The target is the MmpL domain protein of Perkinsus olseni, possibly just one domain of it.

Target sequence: MYVAATGEGDQKEFVWRVTDDVKVKAKLWKGMVFMDIRKYYDEGRKPTQKGVFLNVEKYEKVMARQEMVTAALKWLEEGGRAKSSVLTGVLRNDSTFIDPDGAVIMEIDKGLKVKVYSFKGLYLVDIRSYFKGNATKKGISLKPDVYFKVAAWKDWSKAVAVVKKVNGLPVN

Starting binder: MEDYSKLSDDELIQMMVSIYRDALIEQGKEEGAYIRSMMLNMFRNNPDSPFATPENIKELEDEFDKVQ

Co-folded model of the target and the binder:
């Protein structure tokens, strides 16, 4: 019996449905596996341009920022004036700064940043590509609970390994 | 990074079973069922893979059925 109508699996990708409109995929592309984080429309059937396509190293770095995202959210909720020891520790350890609009910016890699900010009374975690210091359209803003759900997914590296192995890729 | 090129068919199957088990526990029965069917489709839609044999698909199904 086929389950094709309920599954999106193919030989090149592992699909995790995080929410109704956000998916994380481990995708085979040009002989390598990448992590795609993306918004979908049409009941999750069609991708939007709101997403990032990250190598494994960059994906891991983004998802390792849970404590910093938590501290940034608390700092923003307190009007940007609370002196949280967690946020202070994170700022000393990293390329993290507060932009003129009061957002907490974390530089993950050249051209990739995580931004924790407030918009219309909501707090958001933005993961986005930058070019010469300017935000590009290649990015996604997540509700905090969605970011934490993705970051807590412990089997993402197993998903990468499965994609590699099923498609005959060596890990040398 | 771990060298997965040396994984046996049985070791890969157990890794996939581990993903299914964790999905059931952490994300619930609906998402577990989705992930299970998606992983089976990876075999069924990949006939060129030496892993996508009827025997391996059957073993994976049997191992999935043992979860819970």
């Amino acid at each position: 019996m086929y389950v094709a109508a309920t599954g999106e699996g193919d030989q090149k990708e592992f699909v995790w449905r995080v929410t109704d409109d956000v998916k994380v995929k481990a995708k085979l592309w040009k002989g390598m596996v990448f992590m795609d984080i993306r918004k979908y429309y049409d009941e999750g059937r069609k991708p939007t341009q709101k997403g990032v396509f990250l190598n494994v190293e960059k994906y891991e770095k983004v998802m390792a920022r849970q404590e910093m995202v938590t501290a940034a959210l608390k700092w923003l909720e307190e009007g940007g004036r609370a002196k949280s020891s967690v946020l202070t520790g994170v700022l000393r350890n990293d390329s993290t700064f507060i932009d003129p609009d009061g957002a907490v910016i974390m530089e993950i890699d050249k051209g990739l940043k995580v931004k924790v900010y407030s918009f219309k009374g909501l707090y958001l975690v933005d993961i986005r590509s930058y070019f010469k210091g300017n935000a590009t359209k290649k990015g996604i803003s997540l509700k905090p609970d969605v970011y934490f759900k993705v970051a807590a997914w412990k089997d993402w590296s197993k998903a990468v390994a499965v994609v590699k192995k099923v498609n005959g890729l060596p890990v040398n | 990074m771990e060298d997965y090129s040396k994984l046996s068919d049985d070791e890969l199957i157990q890794m996939m079973v581990s993903i299914y088990r964790d999905a059931l526990i952490e994300q619930g029965k609906e998402e577990g069922a989705y992930i299970r069917s998606m992983m089976l489709n990876m075999f069924r839609n990949n006939p060129d893979s030496p892993f996508a044999t009827p025997e391996n698909i059957k073993e994976l199904e049997d191992e999935f059925d043992k979860v819970q």

All structures and binding effects here are computed predictions, not measurements.

## Candidate 1

Q: Weaker or stronger: the binder with Ile19→Asp, Asp22→Arg and Ser49→Trp?

A: Much weaker, by prediction, with no reliable pose. Binder Ile19 lies against target Phe14, Asp155 and Lys158, where a carboxylate may be unwelcome. Arg22 also cannot keep the salt bridge to target Lys154. The starting binder remains the current lead.

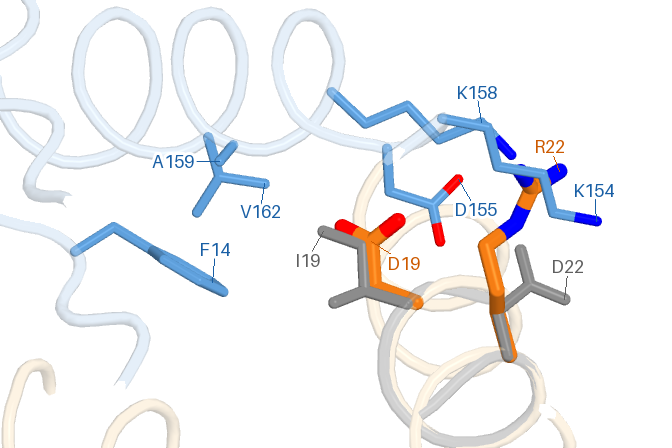
Ile19→Asp and Asp22→Arg, overlaid on the earlier pose near target Phe14, Lys154 and Asp155, with old side chains gray, new ones orange and target residues blue. Here and below, any dashes link polar atoms that lie close in one sampled model; the description keeps to bonds found in a majority of the models.

## Candidate 2

Q: Might Gln27→Leu, Tyr34→Leu, Met38→Thr and Asn45→Leu be expected to impair binding?

A: Yes, far poorer binding is expected, and the placement is uncertain. Leu27 cannot repeat glutamine's hydrogen bond to target Trp16. In the binder's second helix, the smaller Leu34 and Thr38 may leave target Val15 poorly covered.

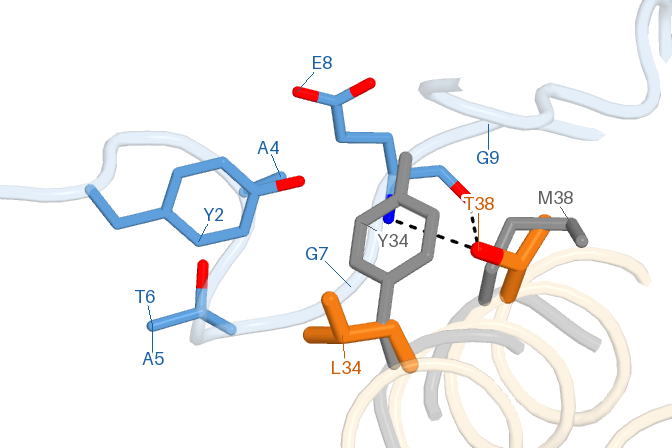
Tyr34→Leu and Met38→Thr near target Ala4, Glu8 and Gly9.

## Candidate 3

Q: Quick check on Tyr4→Val, Met39→Gln, Asn41→Asp and Asn46→Leu: gain, loss or wash?

A: A large predicted loss, without a dependable pose. Binder Tyr4 covers target Ala161 and Val171, and binder Met39 touches target Phe14; both replacements offer less nonpolar surface. Leu46 also lacks the amide that bonds to target Val166's backbone.

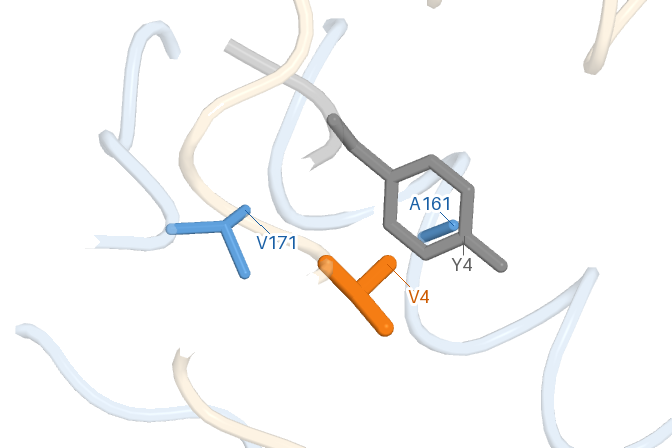
Tyr4→Val, overlaid on the earlier pose beside target Ala161 and Val171.

## Candidate 4

Q: Would you expect Met1→Arg, Glu30→Gln and Asn46→His to loosen the binder's hold?

A: Yes, the modelled hold loosens sharply and no clear pose emerges. Binder Met1 and Glu30 only graze the target, so suspicion falls on Asn46, whose hydrogen bond to target Val166 a histidine may not reproduce.

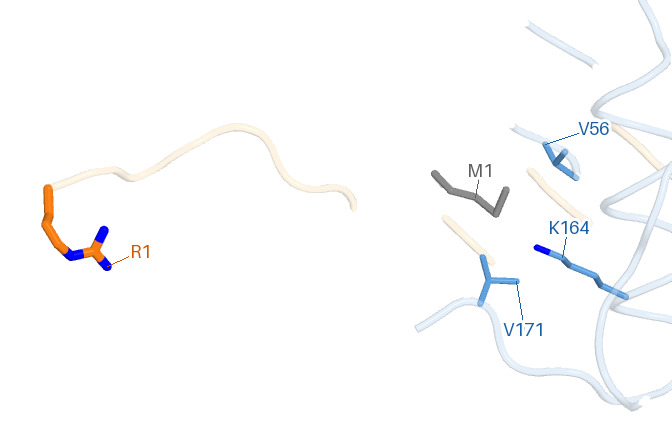
Met1→Arg, overlaid on the earlier pose near target Val56 and Val171.

## Candidate 5

Q: Do Ser5→Val, Asp22→Glu and Phe43→Tyr enhance affinity over the current lead?

A: No, predicted affinity is greatly diminished, with the pose unresolved. Binder Asp22 pairs with target Lys154 but also neighbors target Asp155, and glutamate retains that potential repulsion. Tyr43 adds a hydroxyl where phenylalanine meets the target's nonpolar Val166.

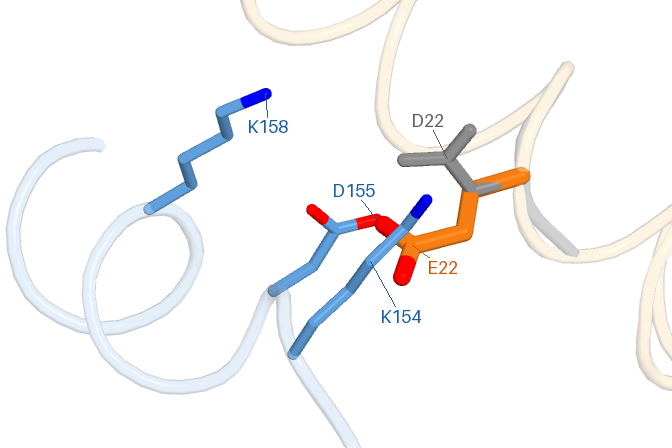
Asp22→Glu, overlaid on the earlier pose beside target Lys154 and Asp155.

## Candidate 6

Q: What do Glu2→Lys, Ile19→Leu, Glu26→Asp and Glu31→Leu do to affinity?

A: They lower it steeply in the prediction, leaving no trustworthy pose. Leu31 cannot form glutamate's salt bridge with target Arg17, and Leu19 branches differently beside target Phe14. Asp26 may also fall short of target Lys154.

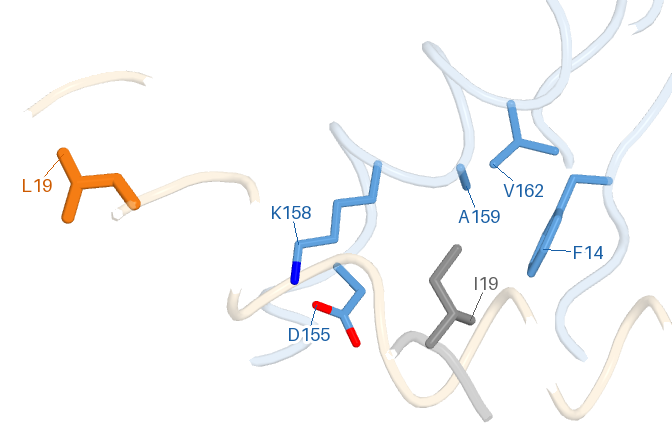
Ile19→Leu, overlaid on the earlier pose near target Phe14, Asp155 and Lys158.

## Candidate 7

Q: Weaker or stronger: the binder with Asp22→Arg, Ser37→Thr and Met42→Ala?

A: Predicted to be far weaker, with uncertain docking. Alanine probably leaves a gap where binder Met42 rests on target Val162 and Val163. Arg22 puts a positive charge where the partner was target Lys154.

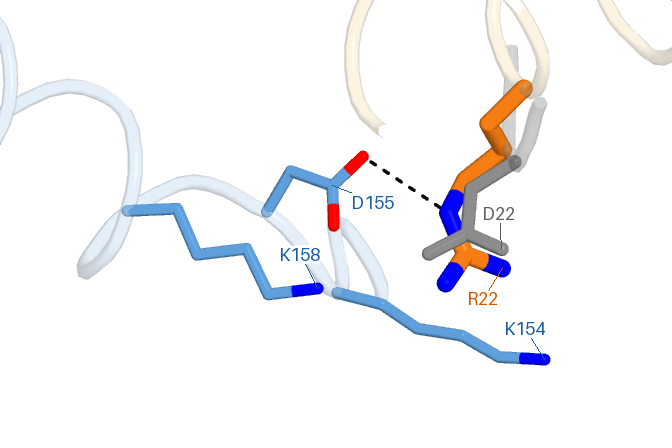
Asp22→Arg near target Lys154, Asp155 and Lys158.

## Candidate 8

Q: Might the variant with Met1→Leu, Glu31→Gln and Arg44→Ala bind more poorly?

A: Yes, much poorer binding is expected, and no pose is convincing. Binder Met1 and Arg44 have little or no target contact. The likeliest cost is at position 31, where glutamine keeps the shape but loses the charge that attracts target Arg17.

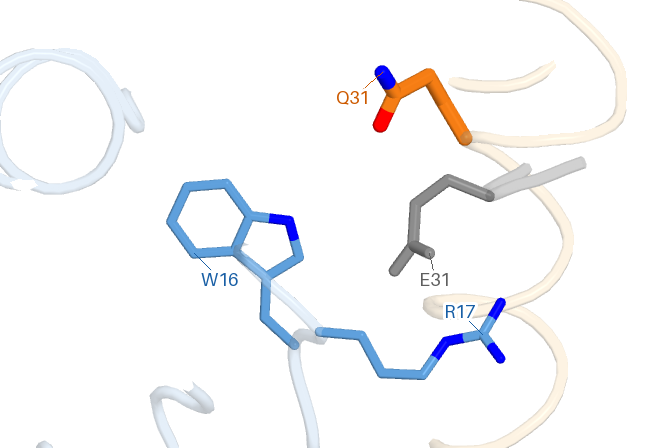
Glu31→Gln, overlaid on the earlier pose beside target Trp16 and Arg17.

## Candidate 9

Q: Leu12→Met, Tyr34→Phe and Ile35→Leu: gain, loss or wash?

A: A predicted gain, and all three carry forward into the current lead. Binder Met12 keeps contact with target Val162 and Lys165, and Phe34 stays on target Val15 and Arg17. Leu35 settles against target Phe14, which isoleucine only brushed. Improved nonpolar fit may outweigh lost hydrogen bonds to target Lys165 and Trp16, though no replacement is isolated.

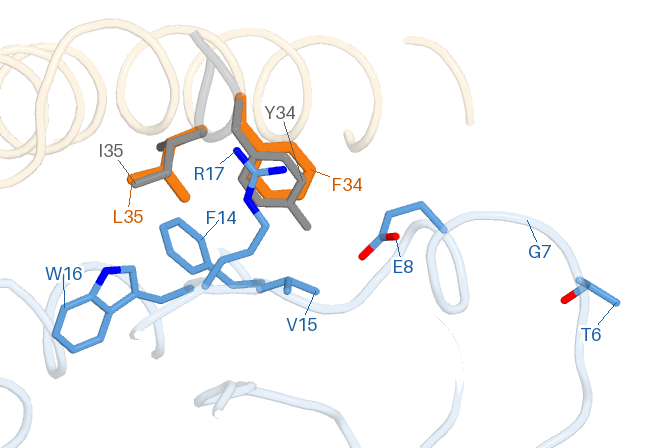
Tyr34→Phe and Ile35→Leu beside target Phe14, Val15 and Arg17.

## Candidate 10

Q: Would you expect Glu2→Thr, Met39→Tyr and Asn46→Asp to loosen the hold?

A: Yes, it loosens greatly in the model, and the pose becomes doubtful. Tyrosine may crowd target Phe14. Binder Asn46 now bonds to target Gln11's backbone, and aspartate lacks its ability to donate a hydrogen bond.

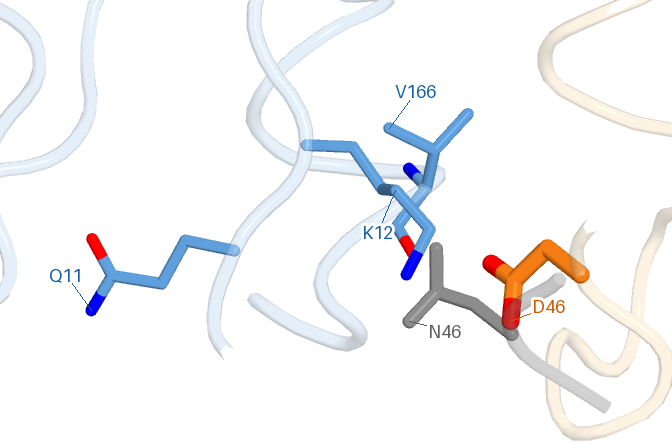
Asn46→Asp near target Gln11, Lys12 and Val166.

## Candidate 11

Q: Do Met12→Leu, Gln27→Asp, Phe34→Tyr and Val67→Leu enhance affinity?

A: No, computed affinity is much diminished. The shorter Asp27 gives up packing on target Trp16 and a hydrogen bond to target Lys149, while binder Glu31 loses contact with that tryptophan too. Tyr34 gains a hydrogen bond to target Glu8, apparently too little to compensate.

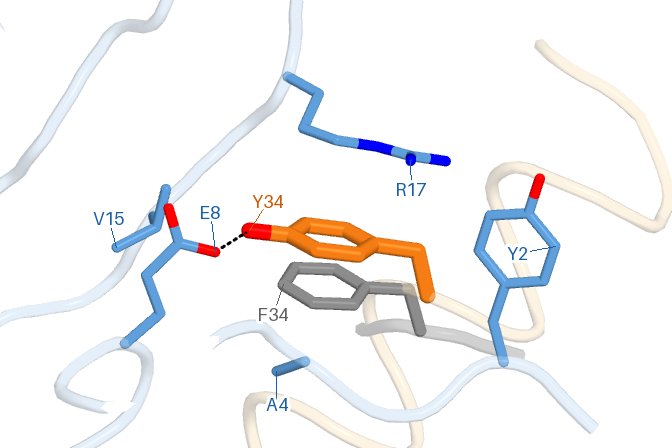
Phe34→Tyr beside target Glu8, Val15 and Arg17.

## Candidate 12

Q: What do Met15→Leu, Asp22→Asn, Glu26→Asp and Phe43→Leu do to affinity?

A: They raise predicted affinity, and all four join the current lead. Binder Asn22 hydrogen-bonds to target Asp155, replacing a like-charge encounter. Leu15 stays on target Lys158, and binder Asp9 gains a salt bridge to target Lys165. Both bridges to target Lys154 disappear, and Leu43 hardly reaches target Val166. Relieved repulsion is a plausible explanation, but the credit belongs to the set.

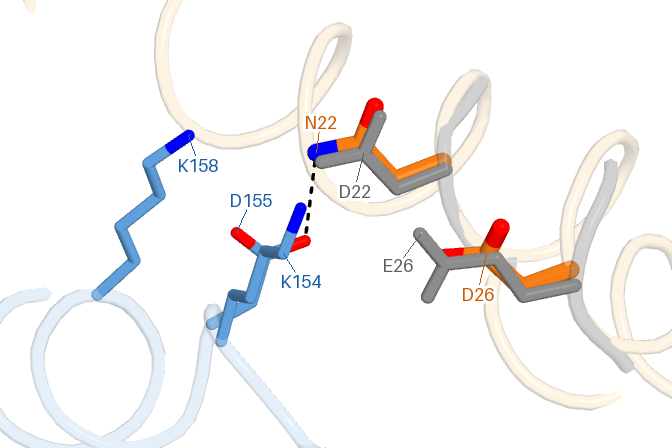
Asp22→Asn and Glu26→Asp near target Lys154 and Asp155.

## Candidate 13

Q: Weaker or stronger: the binder with Tyr4→Phe, Met12→Leu, Gln27→Asn and Met42→Tyr?

A: Far weaker, as modelled. Binder Tyr42 gains a hydrogen bond to target Asn167 but loses methionine's contact with target Val162 and its backbone bond to target Gly9. Asn27 scarcely reaches target Trp16, and Phe4 leaves target Ser157 and Lys158. The ring at 42 may be shifting the binder.

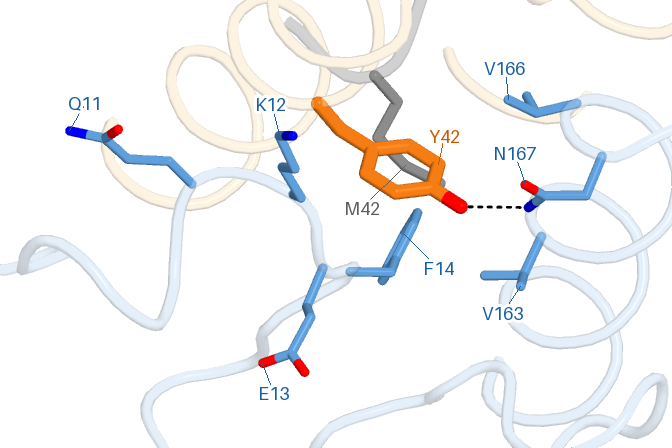
Met42→Tyr among target Phe14, Val163, Val166 and Asn167.

## Candidate 14

Q: Might Leu35→Tyr, Ser37→Arg and Leu43→Glu be expected to impair binding?

A: Yes, binding should be far poorer, with no secure pose. Binder Leu35 fits against target Phe14 and Trp16, and little Ser37 bonds to target Ala4's backbone. Bulkier side chains may overfill both sites, while Glu43 brings charge near target Val166.

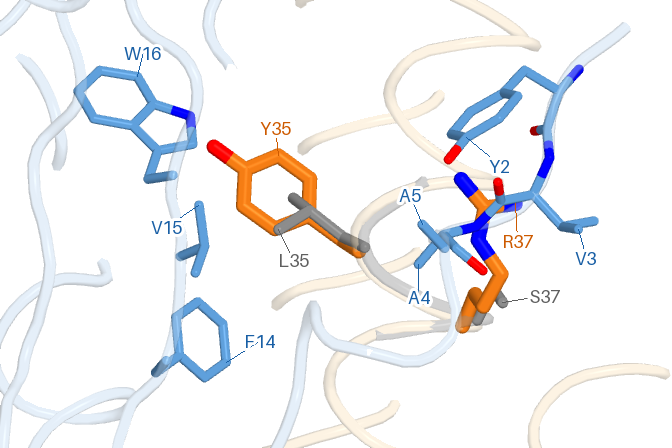
Leu35→Tyr and Ser37→Arg, overlaid on the earlier pose near target Ala4, Phe14 and Trp16.

## Candidate 15

Q: Ser8→Asp, Leu15→Phe, Ile19→Arg and Glu30→Ile: gain, loss or wash?

A: A heavy computed loss, with placement in doubt. Binder Leu15 and Ile19 both lean on target Lys158. Phenylalanine may crowd it, and arginine would put a like charge beside it.

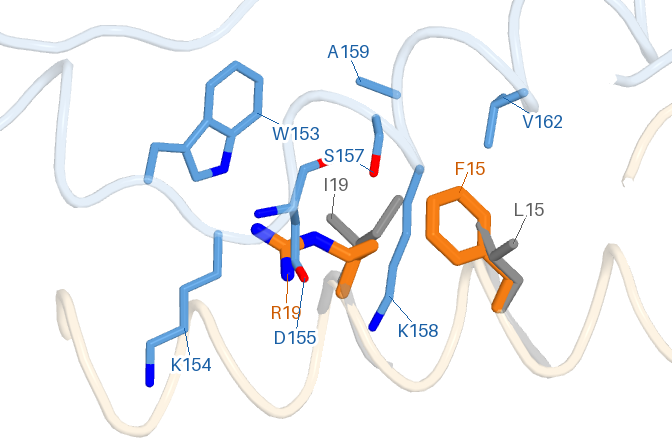
Ile19→Arg and Leu15→Phe, overlaid on the earlier pose near target Asp155 and Lys158.

## Candidate 16

Q: Would you expect Met16→Gln, Asn22→Asp and Asn46→Asp to loosen the hold?

A: Yes, a much looser hold is predicted, without a credible pose. Gln16 makes the contact with target Val162 more polar, and Asp22 restores negative charge beside target Asp155. Asp46 probably forfeits the hydrogen bond to target Val166's backbone.

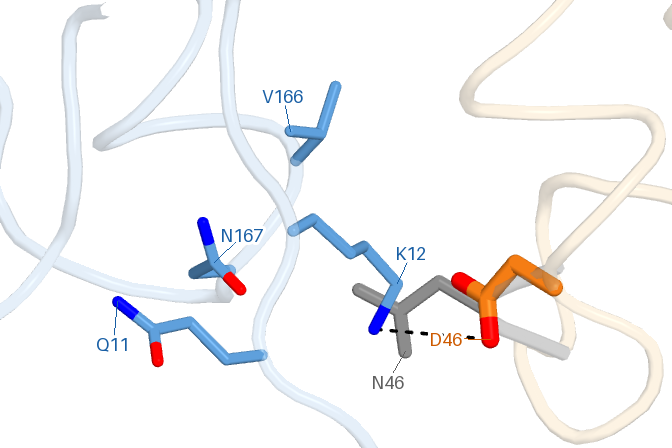
Asn46→Asp near target Gln11, Val166 and Asn167.

## Candidate 17

Q: Do Met42→Phe, Asn45→Glu and Asn46→His enhance affinity over the current lead?

A: No, predicted affinity falls sharply. Binder Phe42 keeps target Val162 and Val163 but loses target Gly9 and Phe14. His46 touches target Val166 without the hydrogen bond. Glu45's new contacts with target Gln11 and Lys12 seem insufficient to offset this.

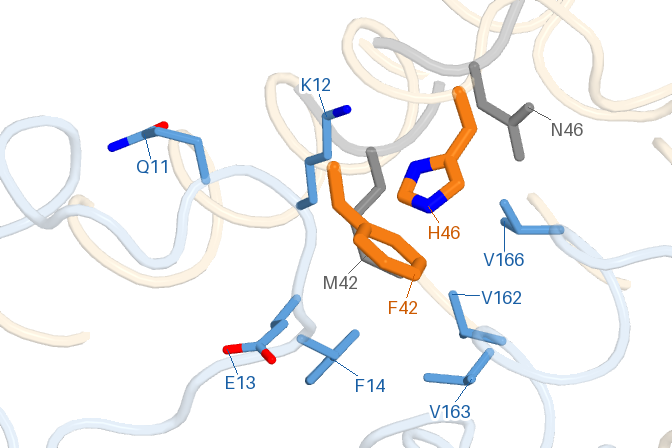
Met42→Phe and Asn46→His near target Lys12, Val163 and Val166.

## Candidate 18

Q: What do Ile19→Met, Glu31→Thr and Ser37→Thr do to affinity?

A: They lower modelled affinity substantially. Binder Met19 keeps isoleucine's contacts and adds target Ala159, so its contacts do not explain the drop. More likely causes are Thr31 losing the salt bridge to target Arg17 and Thr37 losing the hydrogen bond to target Ala4.

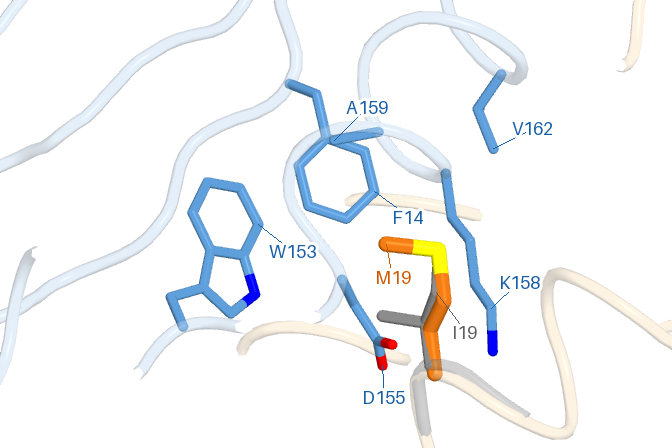
Ile19→Met among target Phe14, Asp155, Lys158 and Ala159.

## Candidate 19

Q: Weaker or stronger: the binder with Glu2→Gln, Glu31→Lys, Met38→Phe and Asn46→Phe?

A: Much weaker in the prediction, with no settled pose. Lys31 would repel target Arg17, and Phe46 cannot supply a side-chain hydrogen bond. A rigid ring may fit poorly where binder Met38 lies along target Gly9, Phe14 and Val15.

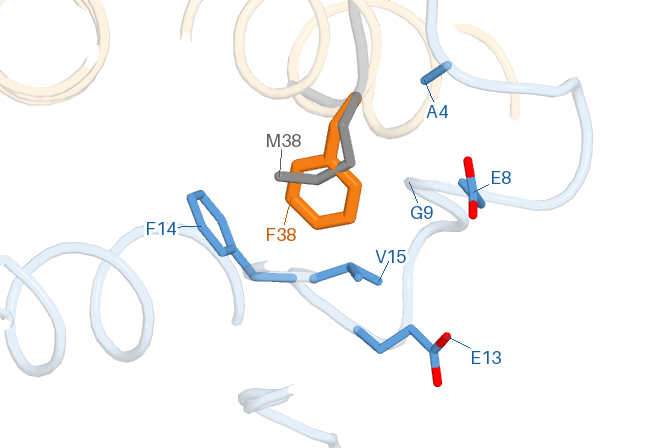
Met38→Phe, overlaid on the earlier pose near target Gly9, Phe14 and Val15.

## What the predictions favor

Candidate 12 is the best design overall, with a confidently modelled interface and far better predicted binding than the start. It carries Leu12→Met, Met15→Leu, Asp22→Asn, Glu26→Asp, Tyr34→Phe, Ile35→Leu and Phe43→Leu.

Final binder: MEDYSKLSDDEMIQLMVSIYRNALIDQGKEEGAFLRSMMLNMLRNNPDSPFATPENIKELEDEFDKVQ

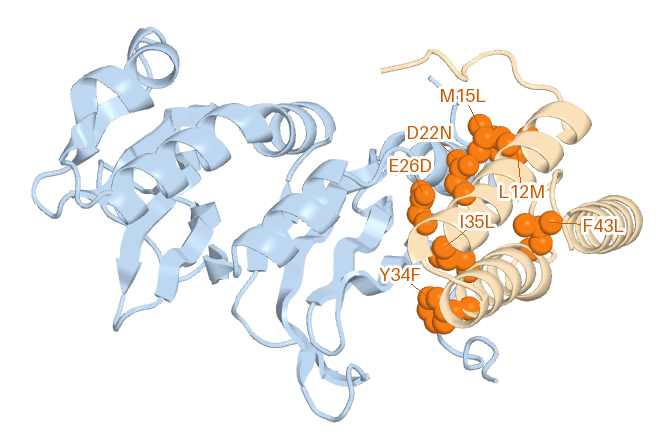
The final complex, with the target pale blue, the binder pale orange and side chains that differ from the start as orange spheres.

Because replacements always came in groups, each preference is an inference. The predictions favor flexible or moderately sized nonpolar side chains at the center: binder Met12, Met16 and Met42 on target Val162, and Ile19, Leu35, Met38 and Met39 around target Phe14. Binder Tyr4 and Leu15 cover target Lys158, while Phe34 lies on target Val15 and Arg17.

Around this core, they favor an acid at binder 31 for target Arg17, a neutral amide at 22 for target Asp155, and glutamine's reach at 27 for target Trp16. Binder Ser37 and Asn46 suit the target's backbone at Ala4 and Val166. The models argue against charge at binder 19 or 22, rings at 35, 38, 39 or 42, shrinking 27 or 42, and giving up Glu31 or Asn46.